Engineer: The binder covers a patch of Staphylococcus secretory antigen SsaA where helix, strand and loop residues present aromatic rings, arginines and small hydrophobic side chains.

The target is: MKFKKLLSRLLLATGIMFAGTFTYQNIEHTHVSHAASYNYYNRGQCTWWAYQRRAQLGKPVSNRWGNAKNWYYNAQRSGYRTGHIPRRYAVMQSTAGYYGHVAVVERVYNNGSILVSEYNYNVPLGYGTRYLSRSAARSYNYIY

The starting antibody Fv is: VH: EVQLLESGGGLVQPGGSLRLSCAASGFTFSSYIMHWVRQAPGKGLEWVSSIFPRVSITYYNYKVKGRFTISRDNSKNTLYLQMNSLRAEDTAVYYCARGRSFWFDIWGQGTMVTVSS VL: DIQMTQSPSSVSASVGDRVTITCRASQGINLNLAWYQQKPGKAPKLLIYAASYLQSGVPSRFSGSGSGTDFTLTISSLQPEDFATYYCQQFFKEPFTFGQGTRLEIK

Structure prediction before any mutation:
């Protein structure tokens, strides 16, 4: 398996980096597209968390989608499946506010309510979770 | 009231191993990032390792990576640090801490680890 | 590593004084800074996180400000129980480093 990785293989935007070693099913996810080992989003931001969590889940997103408010559109242009119905491990995206917001759907309950994980929503620059009702959850965009 | 209680420190020879534990109470353990931070006698503070609450994301100071392993058991509200290949420079008080990110809002009392021959 | 440099190394002040401690990062860290108080023989206690947010249970005489590379902790009216060593800490990039500390002594 060229899984288990090691590699230093990171890429990027260019040969900026390189490196790596690693571990496979341990934690720290595995890699992804070009520049995949490199989280270009600022630590503490919602985009940093969503990138990190998706990479760990083996469902990478781009490290170059910019502000959260642009993620839905940029995901569509990048060939991701998108929609308005929450699914486990989807990115939940809002264009509200100057930068928008993103979170990761951790659970979807039988009644359609959800639990999300996020940074920089109720805890400045920090980790938190939220429960959202079915109707609230359906008011957001999702990147699958 | 939120409490963190470390245990497992002691005297060990270089190259040896110790396992530290931290018992948490008074809060929802599975909602917090947990950390180890150390302080050598008479010295400042040094972050050691962190582990996220519901996922297997871990972070290590490069000085301990490959020798130390952080883990947690959310069903027992307990944080662990397995320390292998110990060196004299690992001598410190080891604090368990919690946070919503990489700041440390509650700390335990610490447990002393002394590495000397 | 991001080096955190505190000034002054120590300060002596009287009860009621306004005290200011500074922290400088060797590169930009946005708002990713925390302040701690540590008394002898005790664990550190969080005072301020994200540069300016007061931790629950911390007296309002403590405040934090700054962004980028230059940060300040202010005690607006010093109390006898504020005798301690104060540390800043960045959480922008691993390893998450602390300043060397500032000892505050009450005259």
């Amino acid at each position: 398996m060229k899984f288990k990785k090691l590699l230093s293989r990171l890429l990027l935007a260019t040969g900026i980096m390189f490196a790596g070693t690693f571990t496979y099913q341990n934690i720290e996810h595995t890699h992804v597209s070009h520049a995949a080992s490199y989280n270009y989003y600022n630590r503490g931001q919602c985009t940093w968390w969503a990138y990190q969590r998706r990479a760990q889940l083996g469902k990478p997103v781009s490290n170059r989608w910019g502000n959260a408010k642009n993620w839905y559109y940029n995901a569509q242009r990048s060939g991701y499946r998108t929609g308005h119905i929450p699914r486990r491990y989807a990115v939940m995206q809002s264009t509200a506010g100057y930068y928008g917001h993103v979170a990761v759907v951790e659970r979807v309950y039988n009644n359609g309510s959800i639990l999300v994980s996020e940074y920089n929503y109720n805890v400045p620059l920090g980790y938190g979770t939220r429960y959202l009702s079915r109707s609230a959850a359906r008011s957001y965009n999702y990147i699958y | 009231e939120v409490q963190l209680l470390e245990s497992g420190g002691g005297l060990v020879q270089p190259g040896g191993s110790l396992r530290l534990s931290c018992a948490a109470s008074g809060f929802t353990f599975s909602s917090y990032i947990m950390h180890w931070v150390r302080q050598a006698p008479g010295k400042g503070l040094e972050w050691v390792s962190s582990i996220f609450p519901r996922v297997s994301i871990t972070y290590y100071n490069y000085k301990v990576k490959g020798r130390f392993t952080i883990s947690r058991d959310n069903s027992k509200n307990t944080l662990y640090l397995q320390m292998n290949s110990l060196r004299a420079e690992d001598t410190a008080v080891y604090y368990c801490a919690r946070g919503r990110s990489f700041w440390f809002d509650i700390w335990g009392q610490g447990t002393m680890v002394t590495v000397s021959s | 590593d991001i080096q955190m440099t505190q000034s002054p190394s120590s300060v002596s002040a009287s009860v009621g004084d306004r005290v200011t401690i500074t922290c400088r990062a060797s590169q930009g860290i946005n708002l990713n800074l925390a302040w701690y108080q540590q008394k002898p023989g005790k664990a550190p206690k969080l005072l301020i996180y994200a540069a300016s947010y007061l931790q629950s249970g911390v007296p309002s005489r403590f405040s934090g400000s700054g962004s980028g590379t230059d940060f300040t902790l202010t005690i607006s009216s010093l109390q006898p129980e504020d005798f301690a060593t104060y540390y800043c800490q960045q959480f922008f990039k691993e390893p998450f480093t602390f300043g060397q500390g500032t000892r505050l002594e009450i005259k």

Analyst: Every structure and outcome here is predicted rather than measured. HC and LC mark the binder's heavy and light chains, each numbered sequentially; unprefixed residues are the target's.

Engineer: LC Y49 grazes P124, and LC E94 forms a salt bridge with R43. Does LC Y49M/E94D reduce predicted binding?

Analyst: Yes, it does. The methionine makes no lasting contact, and the aspartate only brushes R43, perhaps being too short to bridge. The starting design remains the running best.

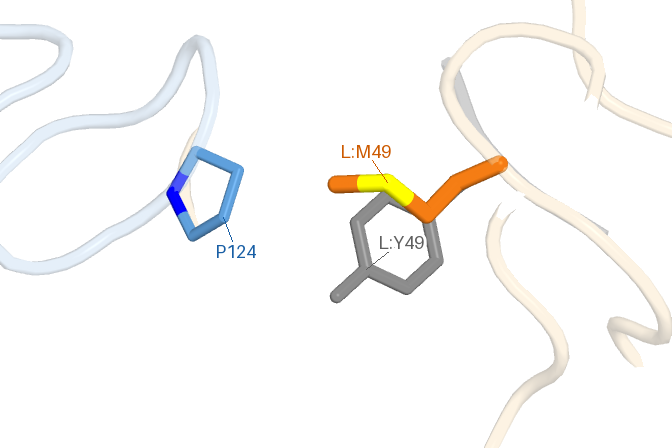
LC Y49M is shown near P124, with the old side chain gray, the new orange and target residues blue. Only one of the repeated predictions is pictured each time, with dashes for its possible hydrogen bonds; the text follows the consensus of the predictions, so the two can differ.

Engineer: HC F52 lies against W49, Y119 and Y127, HC S56 grazes Q56, and HC I57 meets W49 and Q56. True or false: HC F52W/S56Q/I57Y changes binding very little.

Analyst: False; predicted binding deteriorates sharply. No reliable pose emerges, possibly because three larger side chains crowd the helix.

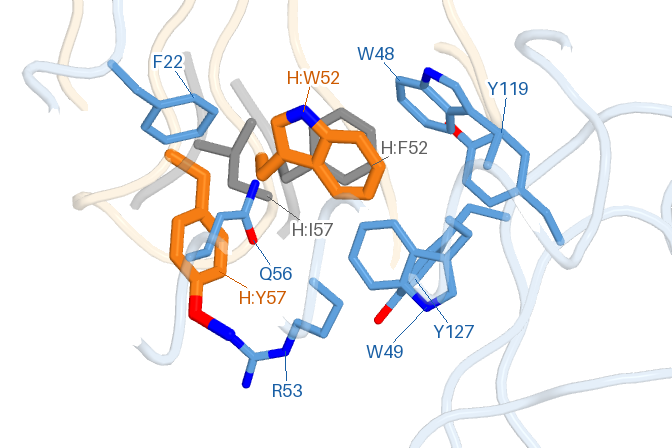
HC F52W/I57Y is shown with W49, Q56, Y119 and Y127.

Engineer: HC R54 has no stable contact, and HC S56 skims Q56. What happens to affinity with HC R54I/S56A?

Analyst: Predicted affinity rises, making this the running best. The isoleucine brushes Y127, and the alanine has no steady partner. These contacts explain little, though shedding positive charge near an arginine-bearing surface may help.

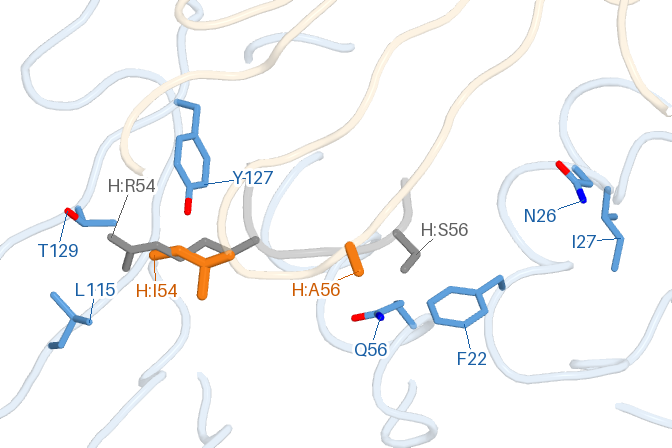
HC R54I/S56A is shown with Q56 and Y127.

Engineer: HC I33 grazes Y119 and Y127, LC N30 grazes N42, and LC F92's backbone hydrogen-bonds to R43. Is HC I33F with LC N30Y/F92L better, worse or the same as the running best?

Analyst: Better, by prediction, and all three carry forward. The phenylalanine packs against both target tyrosines, LC Y30 packs against and hydrogen-bonds to N42, and the backbone bond survives. HC F52 trades those tyrosines for Q52 and Q56. The new rings plausibly fill gaps, though credit cannot be divided.

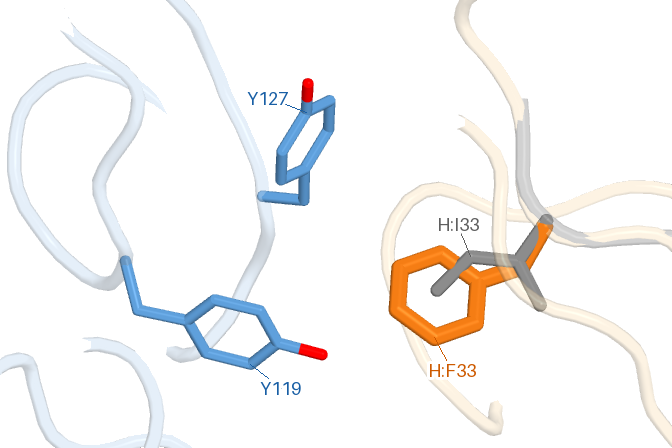
HC I33F is shown with Y119 and Y127.

Engineer: HC I54 now rests on Y127, HC F102 on R43, and LC Y53 on P124. Does HC I54Q/F102E with LC Y53I reduce binding?

Analyst: Yes, predicted binding drops steeply. The glutamine hydrogen-bonds to Y127, the glutamate forms a salt bridge with R43, and the isoleucine keeps P124. However, the binder shifts and HC S101 loses Y119, which may outweigh the new bonds.

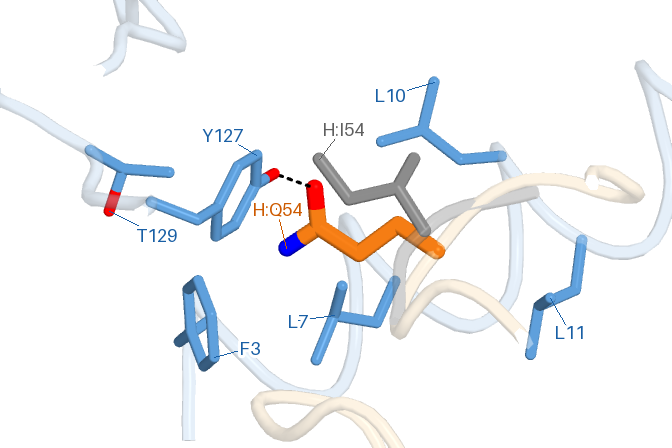
HC I54Q is shown with Y127 and T129.

Engineer: HC F33 sits against Y119 and Y127, while HC V55 skims R53 and Q56. True or false: HC F33I/V55L changes binding very little.

Analyst: False; modelled binding deteriorates. In a shifted pose, the leucine meets R53 and its backbone bonds to Q56, but the isoleucine hardly reaches either tyrosine. That suggests the ring matters.

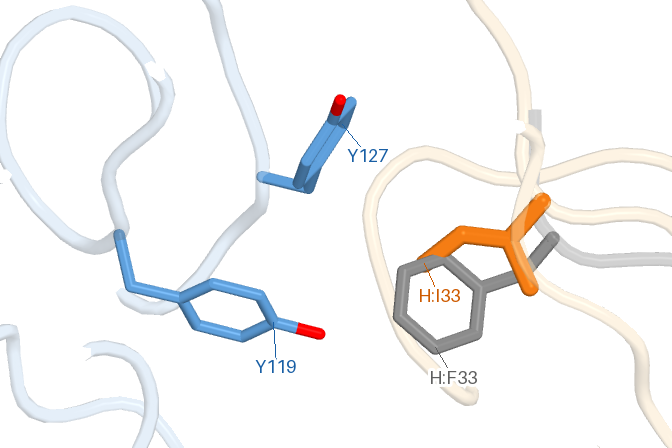
HC F33I is shown with Y119 and Y127.

Engineer: HC S101 packs against and hydrogen-bonds to Y119, LC Y30 does likewise with N42, and LC F96 contacts R43. What happens to affinity with HC S101R plus LC Y30F/F96K?

Analyst: Predicted affinity falls greatly, with no dependable pose. Arginine may not fit the serine's space, lysine could repel R43, and phenylalanine lacks tyrosine's hydroxyl.

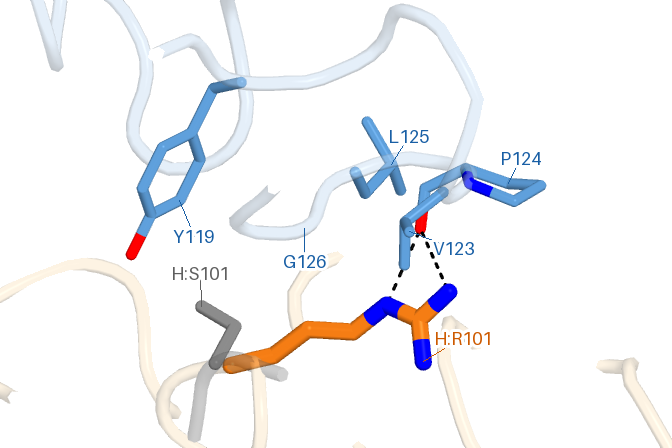
HC S101R is shown with Y119 and V123 through G126.

Engineer: HC V55 lightly touches R53 and Q56, and LC N32 hydrogen-bonds to R43's backbone. Is HC V55Y with LC N32V better, worse or the same?

Analyst: Far worse, as computed. The tyrosine packs against R53 and Q56, bonding to R53, while the valine meets L125. Losing the asparagine's bond and shifting the pose may be costly, but the contacts leave the size of the drop unexplained.

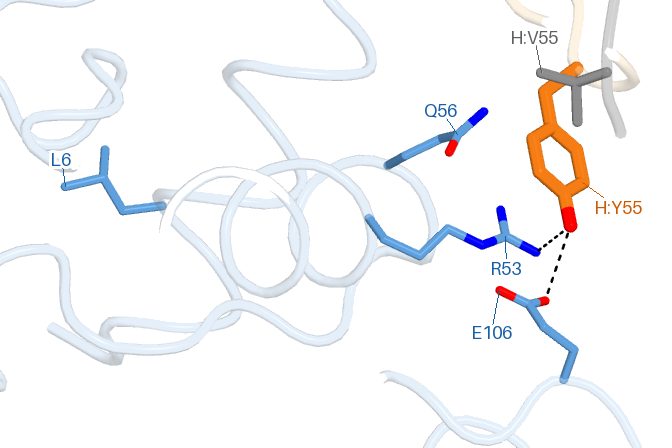
HC V55Y is shown with R53, Q56 and E106.

Engineer: HC I54 leans on Y127, and HC F102 on R43. Does HC I54S/F102Q reduce binding?

Analyst: Yes, the predicted loss is large. The serine bonds to Q56, the glutamine merely brushes R43 and Y119, and HC P53 loses Y127. These polar replacements probably sacrifice useful packing.

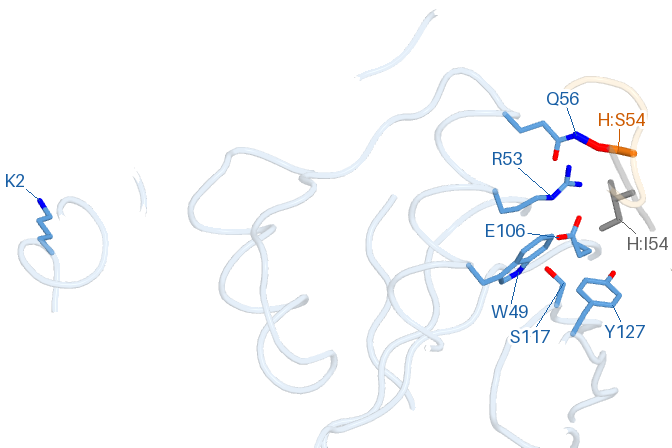
HC I54S is shown with W49, R53, Q56 and Y127.

Engineer: HC Y59 hydrogen-bonds to Q52, and LC F91 contacts L125. True or false: HC Y59Q with LC F91I changes binding very little.

Analyst: False; predicted binding deteriorates badly. Both replacements lose those partners and only graze R43, suggesting that the rings supply necessary reach.

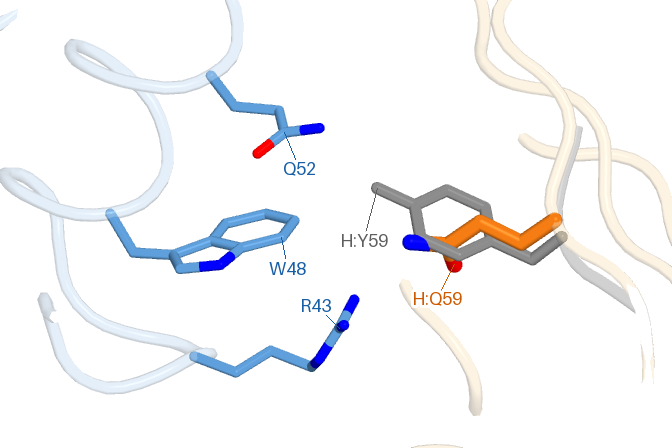
HC Y59Q is shown with R43, W48 and Q52.

Engineer: HC F52 packs against W49, Q52 and Q56, and HC I57 against Q56. What happens to affinity with HC F52G/I57Q?

Analyst: Predicted affinity rises, and this becomes the running best. The glycine has no lasting contact, and the glutamine skims Q52 and Q56. HC F33 loses Y127, but HC I54 gains W49. Removing bulk may let the loop settle against the helix, though neither mutation is tested alone.

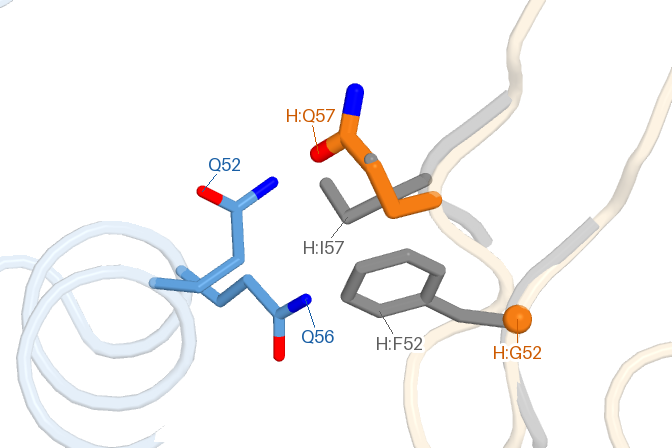
HC F52G/I57Q is shown with Q52 and Q56.

Engineer: HC I54 now nestles among W49, R53 and Y127, and HC S101 still bonds to Y119. Is HC I54F/S101P better, worse or the same?

Analyst: Much worse in the prediction, which finds no convincing pose. Proline removes the hydroxyl and constrains the backbone, while phenylalanine may be too bulky.

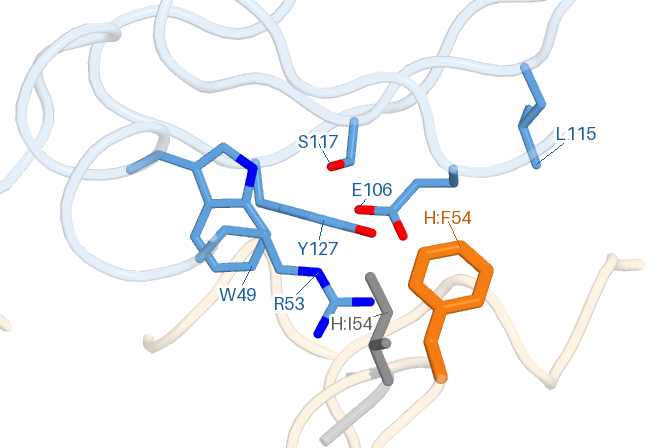
HC I54F is shown with W49, R53 and Y127.

Engineer: HC F33 rests on Y119, and HC I54 on W49, R53 and Y127. Does restoring the starting residues, HC F33I/I54R, reduce binding?

Analyst: Yes, modelled binding falls heavily. The isoleucine grazes Y119 and the arginine bonds to Y127, but the pose moves, parting HC S101 from Y119 and HC W103 from L125. Lost hydrophobic packing and repulsion from R53 are plausible causes.

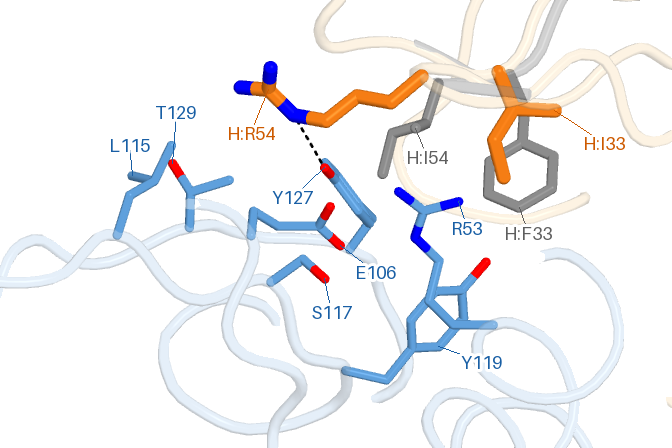
HC F33I/I54R is shown with R53, Y119 and Y127.

Engineer: HC P53 contacts Y127, HC I54 has those same partners, and LC A50 meets L125. True or false: HC P53Y/I54W with LC A50F changes binding very little.

Analyst: False; predicted binding deteriorates severely, and the binder's placement is uncertain. Three added aromatics probably overfill snug sites.

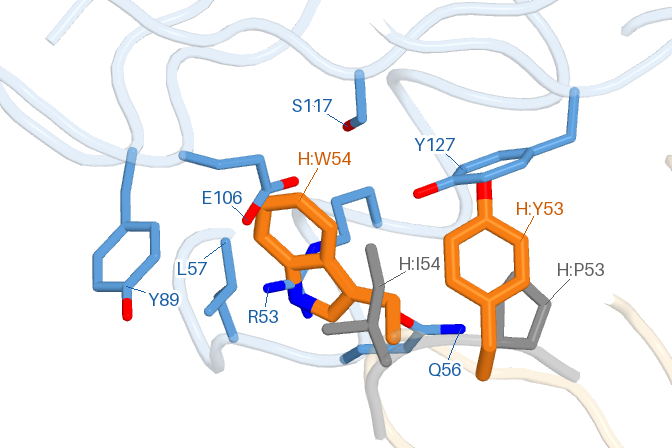
HC P53Y/I54W is shown with R53, Q56 and Y127.

Engineer: HC R100 lies on V123 and shares a backbone-to-backbone hydrogen bond with Y127, while LC Y53 covers P124. What happens to affinity with HC R100F plus LC Y53D?

Analyst: Expected affinity falls a long way, with no trustworthy pose. Aspartate may suit proline's nonpolar ring poorly, and phenylalanine may not fit where flexible arginine does.

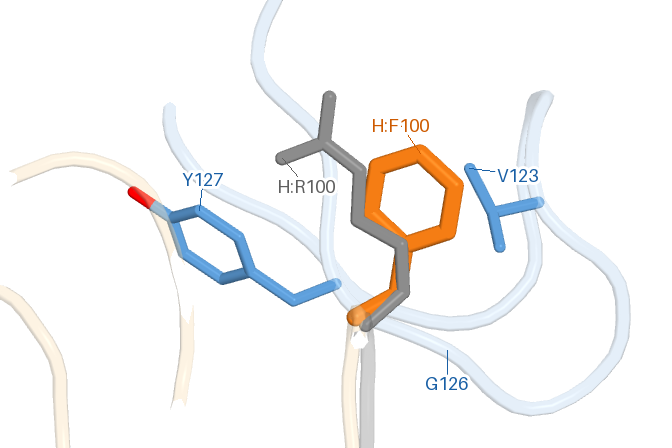
HC R100F is shown with V123, G126 and Y127.

Engineer: HC Q57 skims Q52 and Q56, and HC W103 spans V123, L125 and G126. Is HC Q57N/W103Y better, worse or the same?

Analyst: Far worse, by prediction. The asparagine packs against Q56, while the tyrosine and HC S101 bond to the backbones of P124 and L125, respectively. Those gains apparently cannot replace tryptophan's broad face.

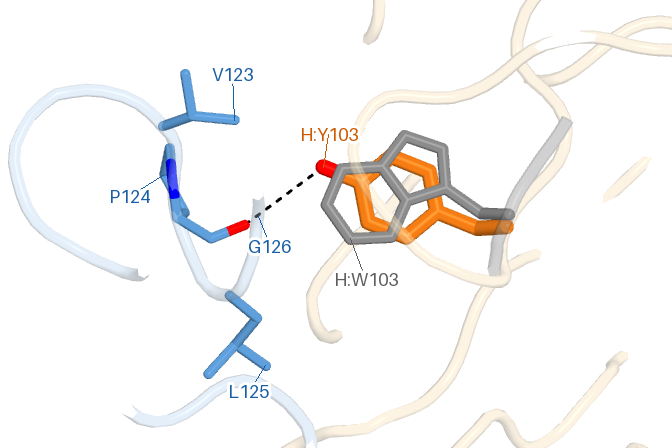
HC W103Y is shown with V123, P124, L125 and G126.

Engineer: Which design comes out best overall?

Analyst: The one carrying HC I33F/F52G/R54I/S56A/I57Q and LC N30Y/F92L. It has a confidently modelled interface and is predicted to bind far better than the start.

Its sequence is: VH: EVQLLESGGGLVQPGGSLRLSCAASGFTFSSYFMHWVRQAPGKGLEWVSSIGPIVAQTYYNYKVKGRFTISRDNSKNTLYLQMNSLRAEDTAVYYCARGRSFWFDIWGQGTMVTVSS VL: DIQMTQSPSSVSASVGDRVTITCRASQGIYLNLAWYQQKPGKAPKLLIYAASYLQSGVPSRFSGSGSGTDFTLTISSLQPEDFATYYCQQFLKEPFTFGQGTRLEIK

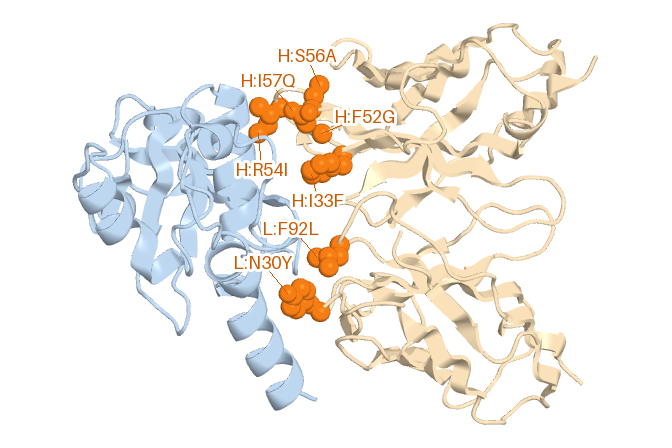
The final complex has the target pale blue, the binder pale orange and the changed side chains as orange spheres.

Engineer: What does this target want from a binder?

Analyst: The predictions favor fitted hydrophobic packing with a few polar anchors, although grouped mutations make individual preferences inferences. Around W49, R53, Y119 and Y127, they favor a medium aliphatic side chain at HC 54, a ring at HC 33, compact HC P53 and a small hydrogen-bonding residue at HC 101. The loop from V123 to G126 suits broad HC W103, flexible HC R100, aromatic LC Y53 and LC F91, and small LC A50.

R43 is best surrounded by the rings of HC F102 and LC F96, the long acidic side chain of LC E94, and the amide of LC N32. Tyrosines at LC 30 and HC 59 serve N42 and Q52.

The predictions disfavor added bulk at HC 52 through HC 54, polar or charged residues at HC 54, and exchanging established packing for new hydrogen bonds or salt bridges.